The target is an N-acetyltransferase from Bradyrhizobium, and the sequence used may represent only one domain of it.

Target sequence: MTQRRIIYGESADMCRWAAATIGAGGGFSSDAHAIGMEVDGEIVAVTVWNCFETHNCLMSIASDGSKRWMTREFLFRSFAYPYIQLGLPRTTTKSDERNLPSIRLAHHLGYREEGRLRKAAPGGRGDIVFGMLKEECRWIDRRFAEIAAKAEREVQNG

Starting minibinder, 94 residues: MKFSDEELNEAFKLMKIFRIKNKEKLKEIEEKVKTPEDEEKYEKIKDKSLKNEDEMFDLLMDNSDKSAEDLLKEFRKKSDKIFDDLEDDEDDFK

Predicted complex (target, then binder):
């Protein structure tokens, strides 16, 4: 029986794994938070959130190249953190313009291109900036999203 | 998910209130950080706080046989213990 679990409480280790996996030599900013996906004792993916703002954060997924991490549970938890737990209205992800697998993944997840950061990547290349609105996210249940938004308003107003 | 809409609304409100209290307590503890030893202690407390937030959300998403009422009761009980522990952590600072 395949054993899958989400790893909590190891953000520093998960961020190091993610940075090494995607080749981010400078690592993630000090505000980063991360969860991992473990399959049969091996880390197969990590979701990292960082650069938190009032209405936005960056979101990155690093994987071992397999599709084992693309489970409904892991994708739900990855998007529930910013949209439900934090209540953010949007997230941002960025990809080197030549990183076709990353660009395809962003589109598959439902991200939309919003701009380009000229010379933000090695060799004078740019980064593509993608965004997703909470209401566009198909990985969280619409019922959850609507009730979470209502709960947020009730706590803010009370 | 075994929650009615009203129970889920209560669950998400509890989660939001927990996050607010957690951030406020972390800020209070951070204000007491004075030495490099204090900074090391604070970083461990911050890591624990993030873990607690994720685990408390995971508790509400539990697929076990427990009822929504039991999960909400467990959430409140664990919240009380978490903040008791954070008060103890704060007391370790001068």

The site has two adjoining parts. The binder's first helix lies along the target helix running through R143 to V155. Its second helix crosses the loop at Y8, strand residues around H33, and the helix bearing F76 to Q85. All structures and outcomes here are computed predictions, untested by experiment. Each design makes substitutions in the template, the best binder so far, and is compared with it.

## Design 1: D54F and M61V

With D54F and M61V, the binder is predicted to bind better. D54 touched the target's Y8 and hydrogen-bonded to H33; phenylalanine gives up that bond but nestles among Y8, I35, W49 and Y81. V61 keeps methionine's contacts with target F76 and F144. Filling an aromatic, hydrophobic patch probably explains the gain, though neither substitution is isolated. This design becomes the template.

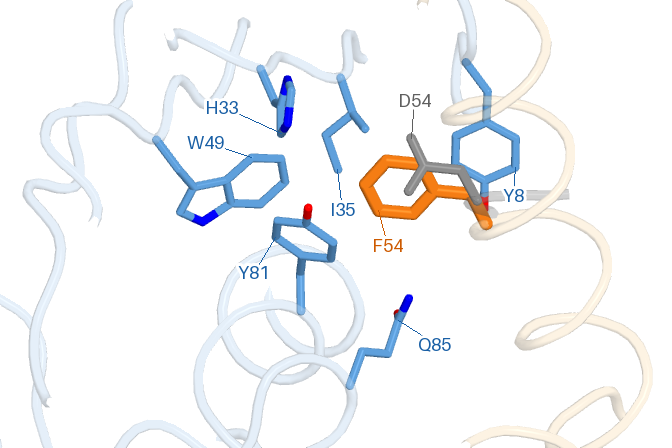
D54F beside target Y8, I35, W49 and Y81, with the old side chain gray, the new one orange and target residues blue. The close-ups each come from a single predicted structure, whose polar contacts are dashed; only those that persist from model to model count as bonds in the text.

## Design 2: S4G and R19K

Predicted binding is weaker with S4G and R19K. Serine and glycine alike only graze the target's R143. R19 lay against target Q85 and L86 and hydrogen-bonded to the Q85 backbone, whereas the shorter lysine hardly reaches either, so positive charge alone may not suffice.

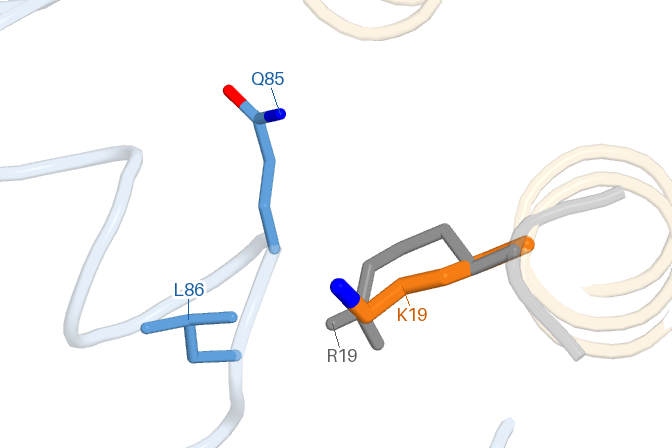
R19K near target Q85 and L86.

## Design 3: F54Y and E55N

F54Y with E55N is expected to reduce affinity sharply. Tyrosine exchanges the target's W49 for R77, while N55 nearly loses the contact glutamate made with target Y8. The binder's D58 also stops resting against Y8. The added hydroxyl may fit the hydrophobic patch poorly, although the loosening around Y8 could matter as much.

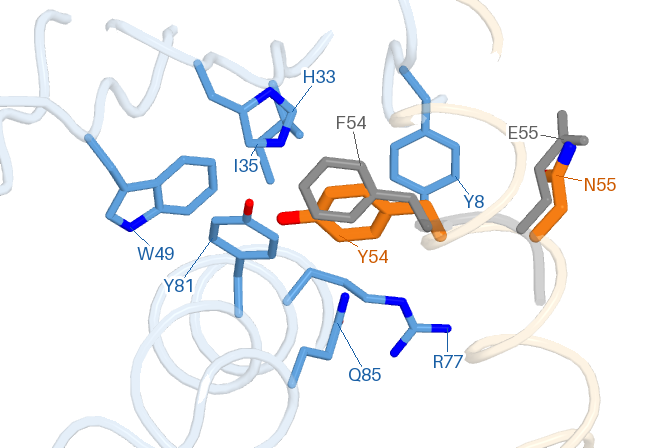
F54Y and E55N with target Y8, I35, W49, R77 and Y81.

## Design 4: F54R and V61L

The F54R and V61L design comes out far behind in the prediction. Arginine retains target Y8 and Y81 but loses I35 and W49, and the binder's E55 leaves Y8. Leucine adds target R77 to valine's contacts. A flexible, charged side chain is probably a poor replacement for the ring at 54.

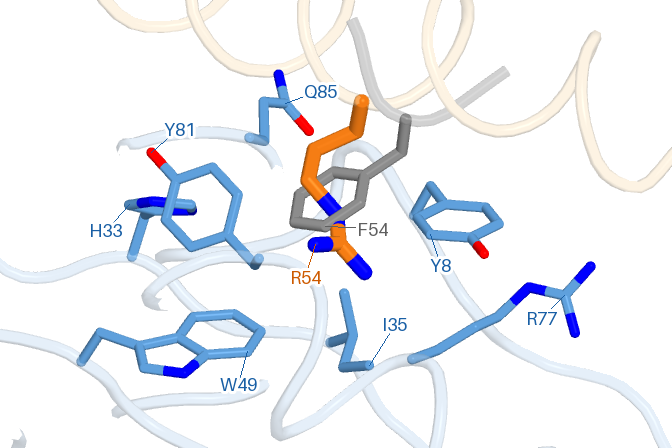
F54R among target Y8, I35, W49 and Y81.

## Design 5: F3W and F12S

Together, F3W and F12S are predicted to diminish binding greatly. F12 sat among the target's I84, F144, I147 and A148; serine offers only a hydrogen bond to the I84 backbone. W3 lacks the backbone bond F3 made to target R143. The binder repositions, and its D5 and N9 lose their links to R143 and E154, suggesting that the first helix has lost an anchor.

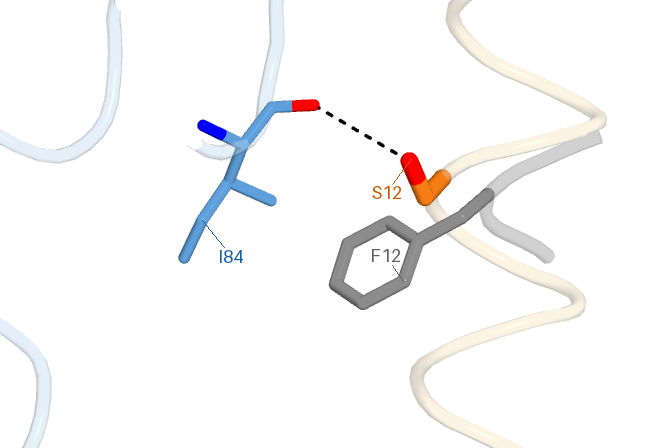
F12S near target I84, with the old binder laid onto the new pose.

## Design 6: D5Y and K51R

D5Y and K51R give a design predicted to bind worse. Y5 still touches target I147 but cannot replace aspartate's salt bridge to R143, and the binder's F3 loses its bond to that arginine too. R51 keeps lysine's contacts and adds a hydrogen bond to the target's G9 backbone, apparently too little compensation.

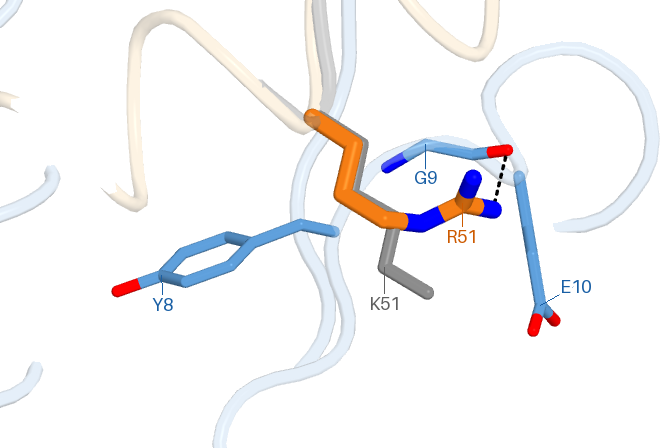
R51, introduced by K51R, beside target Y8, G9 and E10.

## Design 7: D47K and E55S

Predicted binding is much weaker after D47K and E55S. K47 stays against target G9 and gains a salt bridge to E10. However, serine loses glutamate's contact with target Y8, and the binder's D58 no longer lies against that ring. Covering Y8 seems more valuable than a charge pair at the edge.

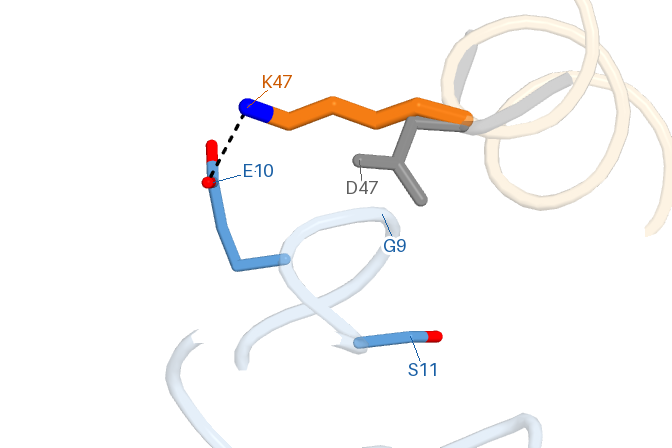
D47K beside target G9, E10 and S11.

## Design 8: F12L and K13F

F12L paired with K13F is expected to reduce affinity substantially. Leucine retains target F144, I147 and A148 but misses I84. F13 keeps only V155, giving up lysine's contact with A151 and salt bridge to E154, and the binder's I17 leaves V155. Lysine probably suits this spot because it supplies both a nonpolar stem and a complementary charge.

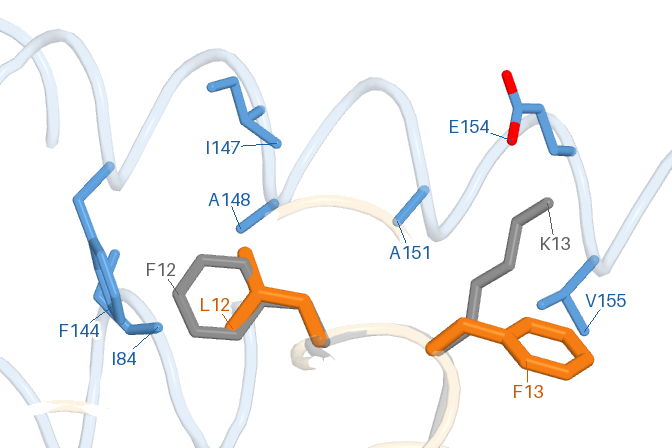
F12L and K13F with target I84, F144, A151, E154 and V155.

## Design 9: D5W and V61W

Introducing D5W and V61W puts the binder far behind in the prediction. W5 lies against target R143 and I147 without the salt bridge, and the binder's F3 again loses its backbone bond. W61 reaches only valine's partners, target F76 and F144. The lost polar links may be responsible, as may crowding by the large indole.

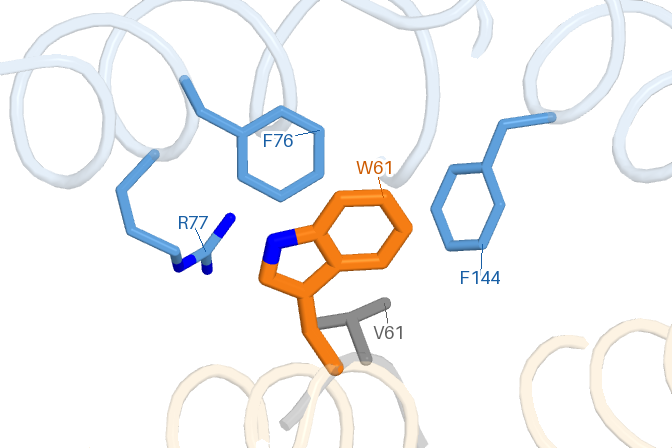
V61W near target F76, R77 and F144.

## Design 10: L50A and F54L

The combination of L50A and F54L is predicted to bind much worse. Alanine keeps target H33 but loses Y81, while L54 keeps Y8, W49 and Y81 but loses I35. Shrinking both side chains probably leaves this patch underfilled.

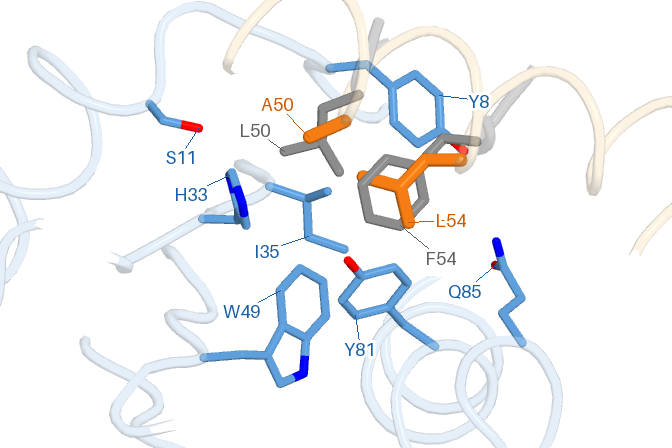
F54L and L50A facing target Y8, H33, I35, W49 and Y81.

## Design 11: D58Q and V61I

D58Q with V61I is predicted to diminish binding. D58 hydrogen-bonded to target Y8 and formed a salt bridge with R77; neutral glutamine bonds to R77 but abandons Y8, as does the binder's E55. Isoleucine reproduces valine's contacts, which points to the missing carboxylate as the likelier cause.

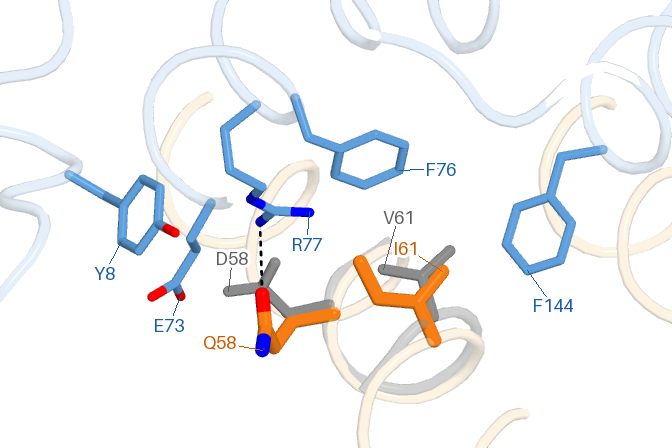
V61I and D58Q near target Y8, F76, R77 and F144.

## Design 12: F57H and D58Q

With F57H and D58Q, predicted binding is far weaker. Histidine keeps target F76 and Q85 but loses phenylalanine's contacts with A80 and I84. Q58 merely touches R77, without aspartate's salt bridge or bond to Y8. The larger drop than in design 11 suggests that a smaller, polar ring suits position 57 badly.

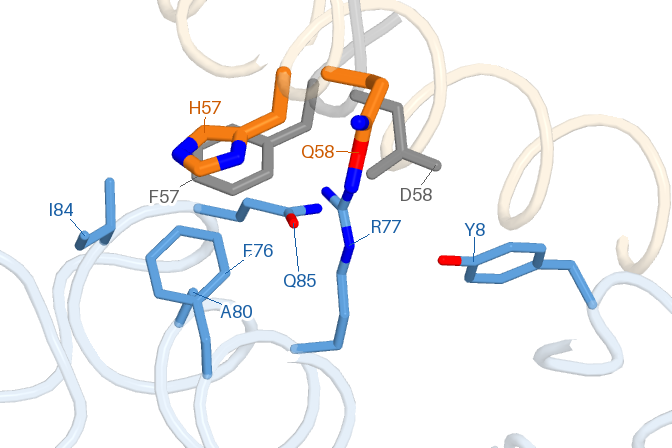
F57H and D58Q with target Y8, F76, R77, A80 and I84.

## Design 13: F12S and K51V

A large reduction in affinity is expected from F12S and K51V. S12 contacts target I84 but loses F144, I147 and A148, while V51 keeps Y8 and loses G9. The binder settles differently, with its D5 and L8 leaving I147. Both F12S designs move in this comparison despite different accompanying substitutions, supporting an anchoring role for F12.

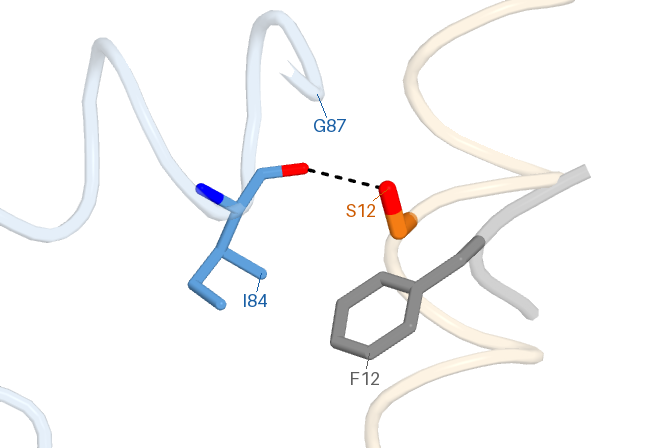
F12S near target I84 and G87, with the old binder laid onto the new pose.

## Design 14: S49A and L86M

The binder carrying S49A and L86M comes out ahead in the prediction. Neither position consistently touches the target, before or after, although the binder's D62 gains a salt bridge to target R77. Direct contacts at the substituted positions cannot explain the gain; alanine's helix preference or altered internal packing might contribute. This design becomes the template.

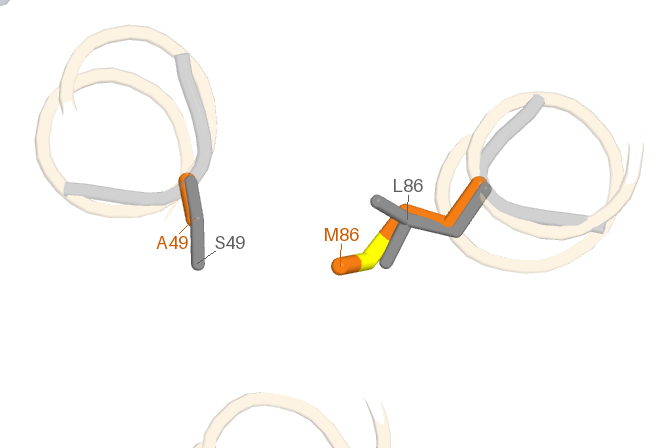
S49A and L86M in the binder, with no target residue close enough to be drawn.

## Design 15: F3Y and N9L

F3Y and N9L leave predicted binding essentially unchanged. Y3 preserves the backbone hydrogen bond to target R143. L9 trades asparagine's bond to E154 for contacts with I147, K150 and A151, plausibly an even exchange. The template is retained.

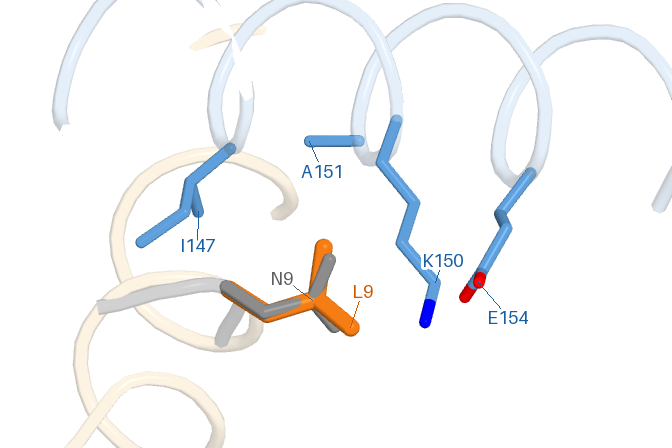
N9L beside target I147, K150, A151 and E154.

## Design 16: L8Y and F12I

L8Y combined with F12I is predicted to bind far worse. The new tyrosine keeps target F144 and I147 but loses R143. I12 gains A151 while losing I84 and I147, and the binder's N9 and K13 lose contacts with E154. A branched side chain may be unable to span the space phenylalanine fills.

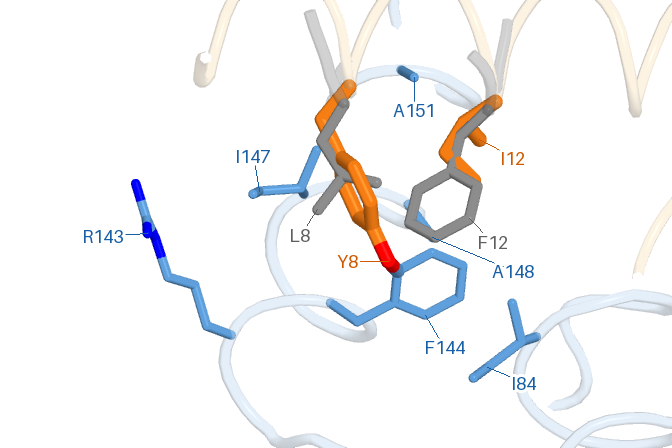
F12I and L8Y with target I84, R143, F144, I147 and A151.

## Design 17: F12L and F54L

Making F12L and F54L together is expected to reduce affinity. L12 again misses target I84, and L54 loses I35 and W49. Leucine apparently preserves only part of each ring's role. Each substitution fared worse with its earlier partner, hinting that K13F and L50A carried costs of their own, though the template has since changed.

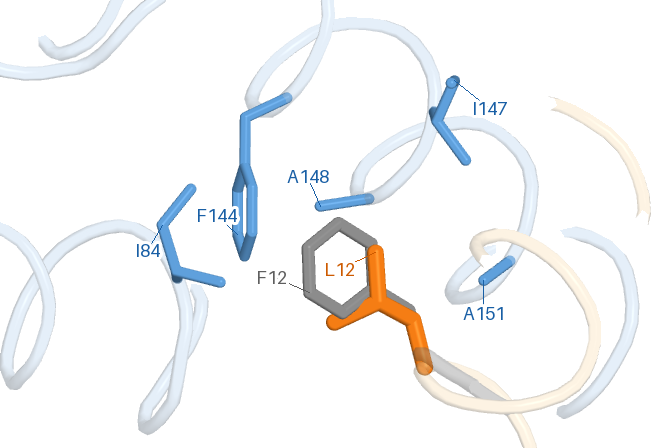
F12L among target I84, F144, I147 and A148.

## Design 18: R19N and E53H

The R19N and E53H design falls far behind in the prediction. Asparagine scarcely reaches target L86, which arginine touched. Where E53 only brushed target Y81 and Q85, histidine engages both and hydrogen-bonds to Q85. Meanwhile the binder's E55 and D58 lose their hold on Y8, which may outweigh those gains.

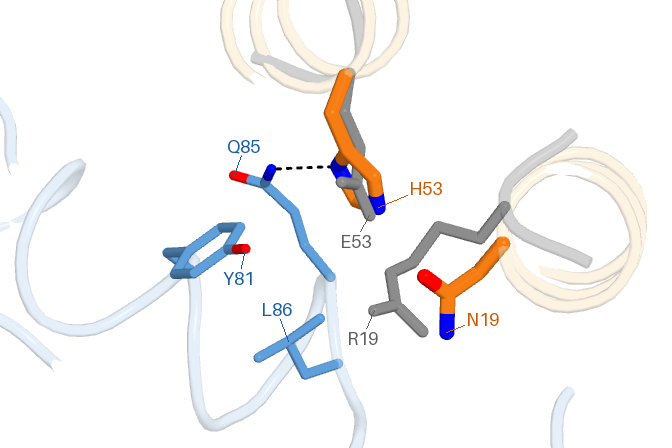
E53H and R19N near target Y81, Q85 and L86.

## The resulting binder

Design 14 is the best overall, carrying D54F, M61V, S49A and L86M. It is predicted to bind better than the starting binder, and its interface is modelled with confidence.

Final sequence: MKFSDEELNEAFKLMKIFRIKNKEKLKEIEEKVKTPEDEEKYEKIKDKALKNEFEMFDLLVDNSDKSAEDLLKEFRKKSDKIFDDMEDDEDDFK

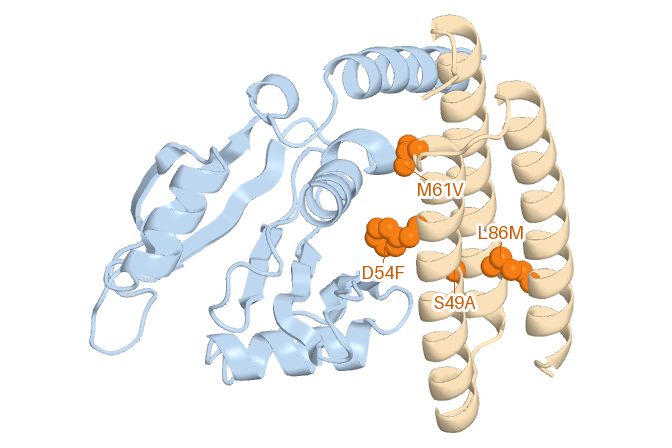
The final complex, with the target pale blue, the binder pale orange and side chains that differ from the start as orange spheres.

Because substitutions came in pairs, preferences at single positions remain inferences. The predictions favor phenylalanine at three binder positions: 12, between target I84 and the F144 helix; 54, among Y8, I35, W49 and Y81; and 57, against F76, A80 and I84. Binder L8, L50 and the compact V61 extend this hydrophobic surface.

Around it, the predictions favor complementary charges: binder D5 for target R143, K13 for E154, K16 for E152, and D58 and D62 for R77. They also favor a long arginine at 19, and keeping binder E55 and D58 against target Y8. Positions 3 and 9 appear more tolerant, accepting tyrosine and leucine together. The changes to avoid are smaller or more polar replacements for the three phenylalanines, aromatic rings in place of salt-bridging residues, and new peripheral contacts that come at the expense of the hold on target Y8.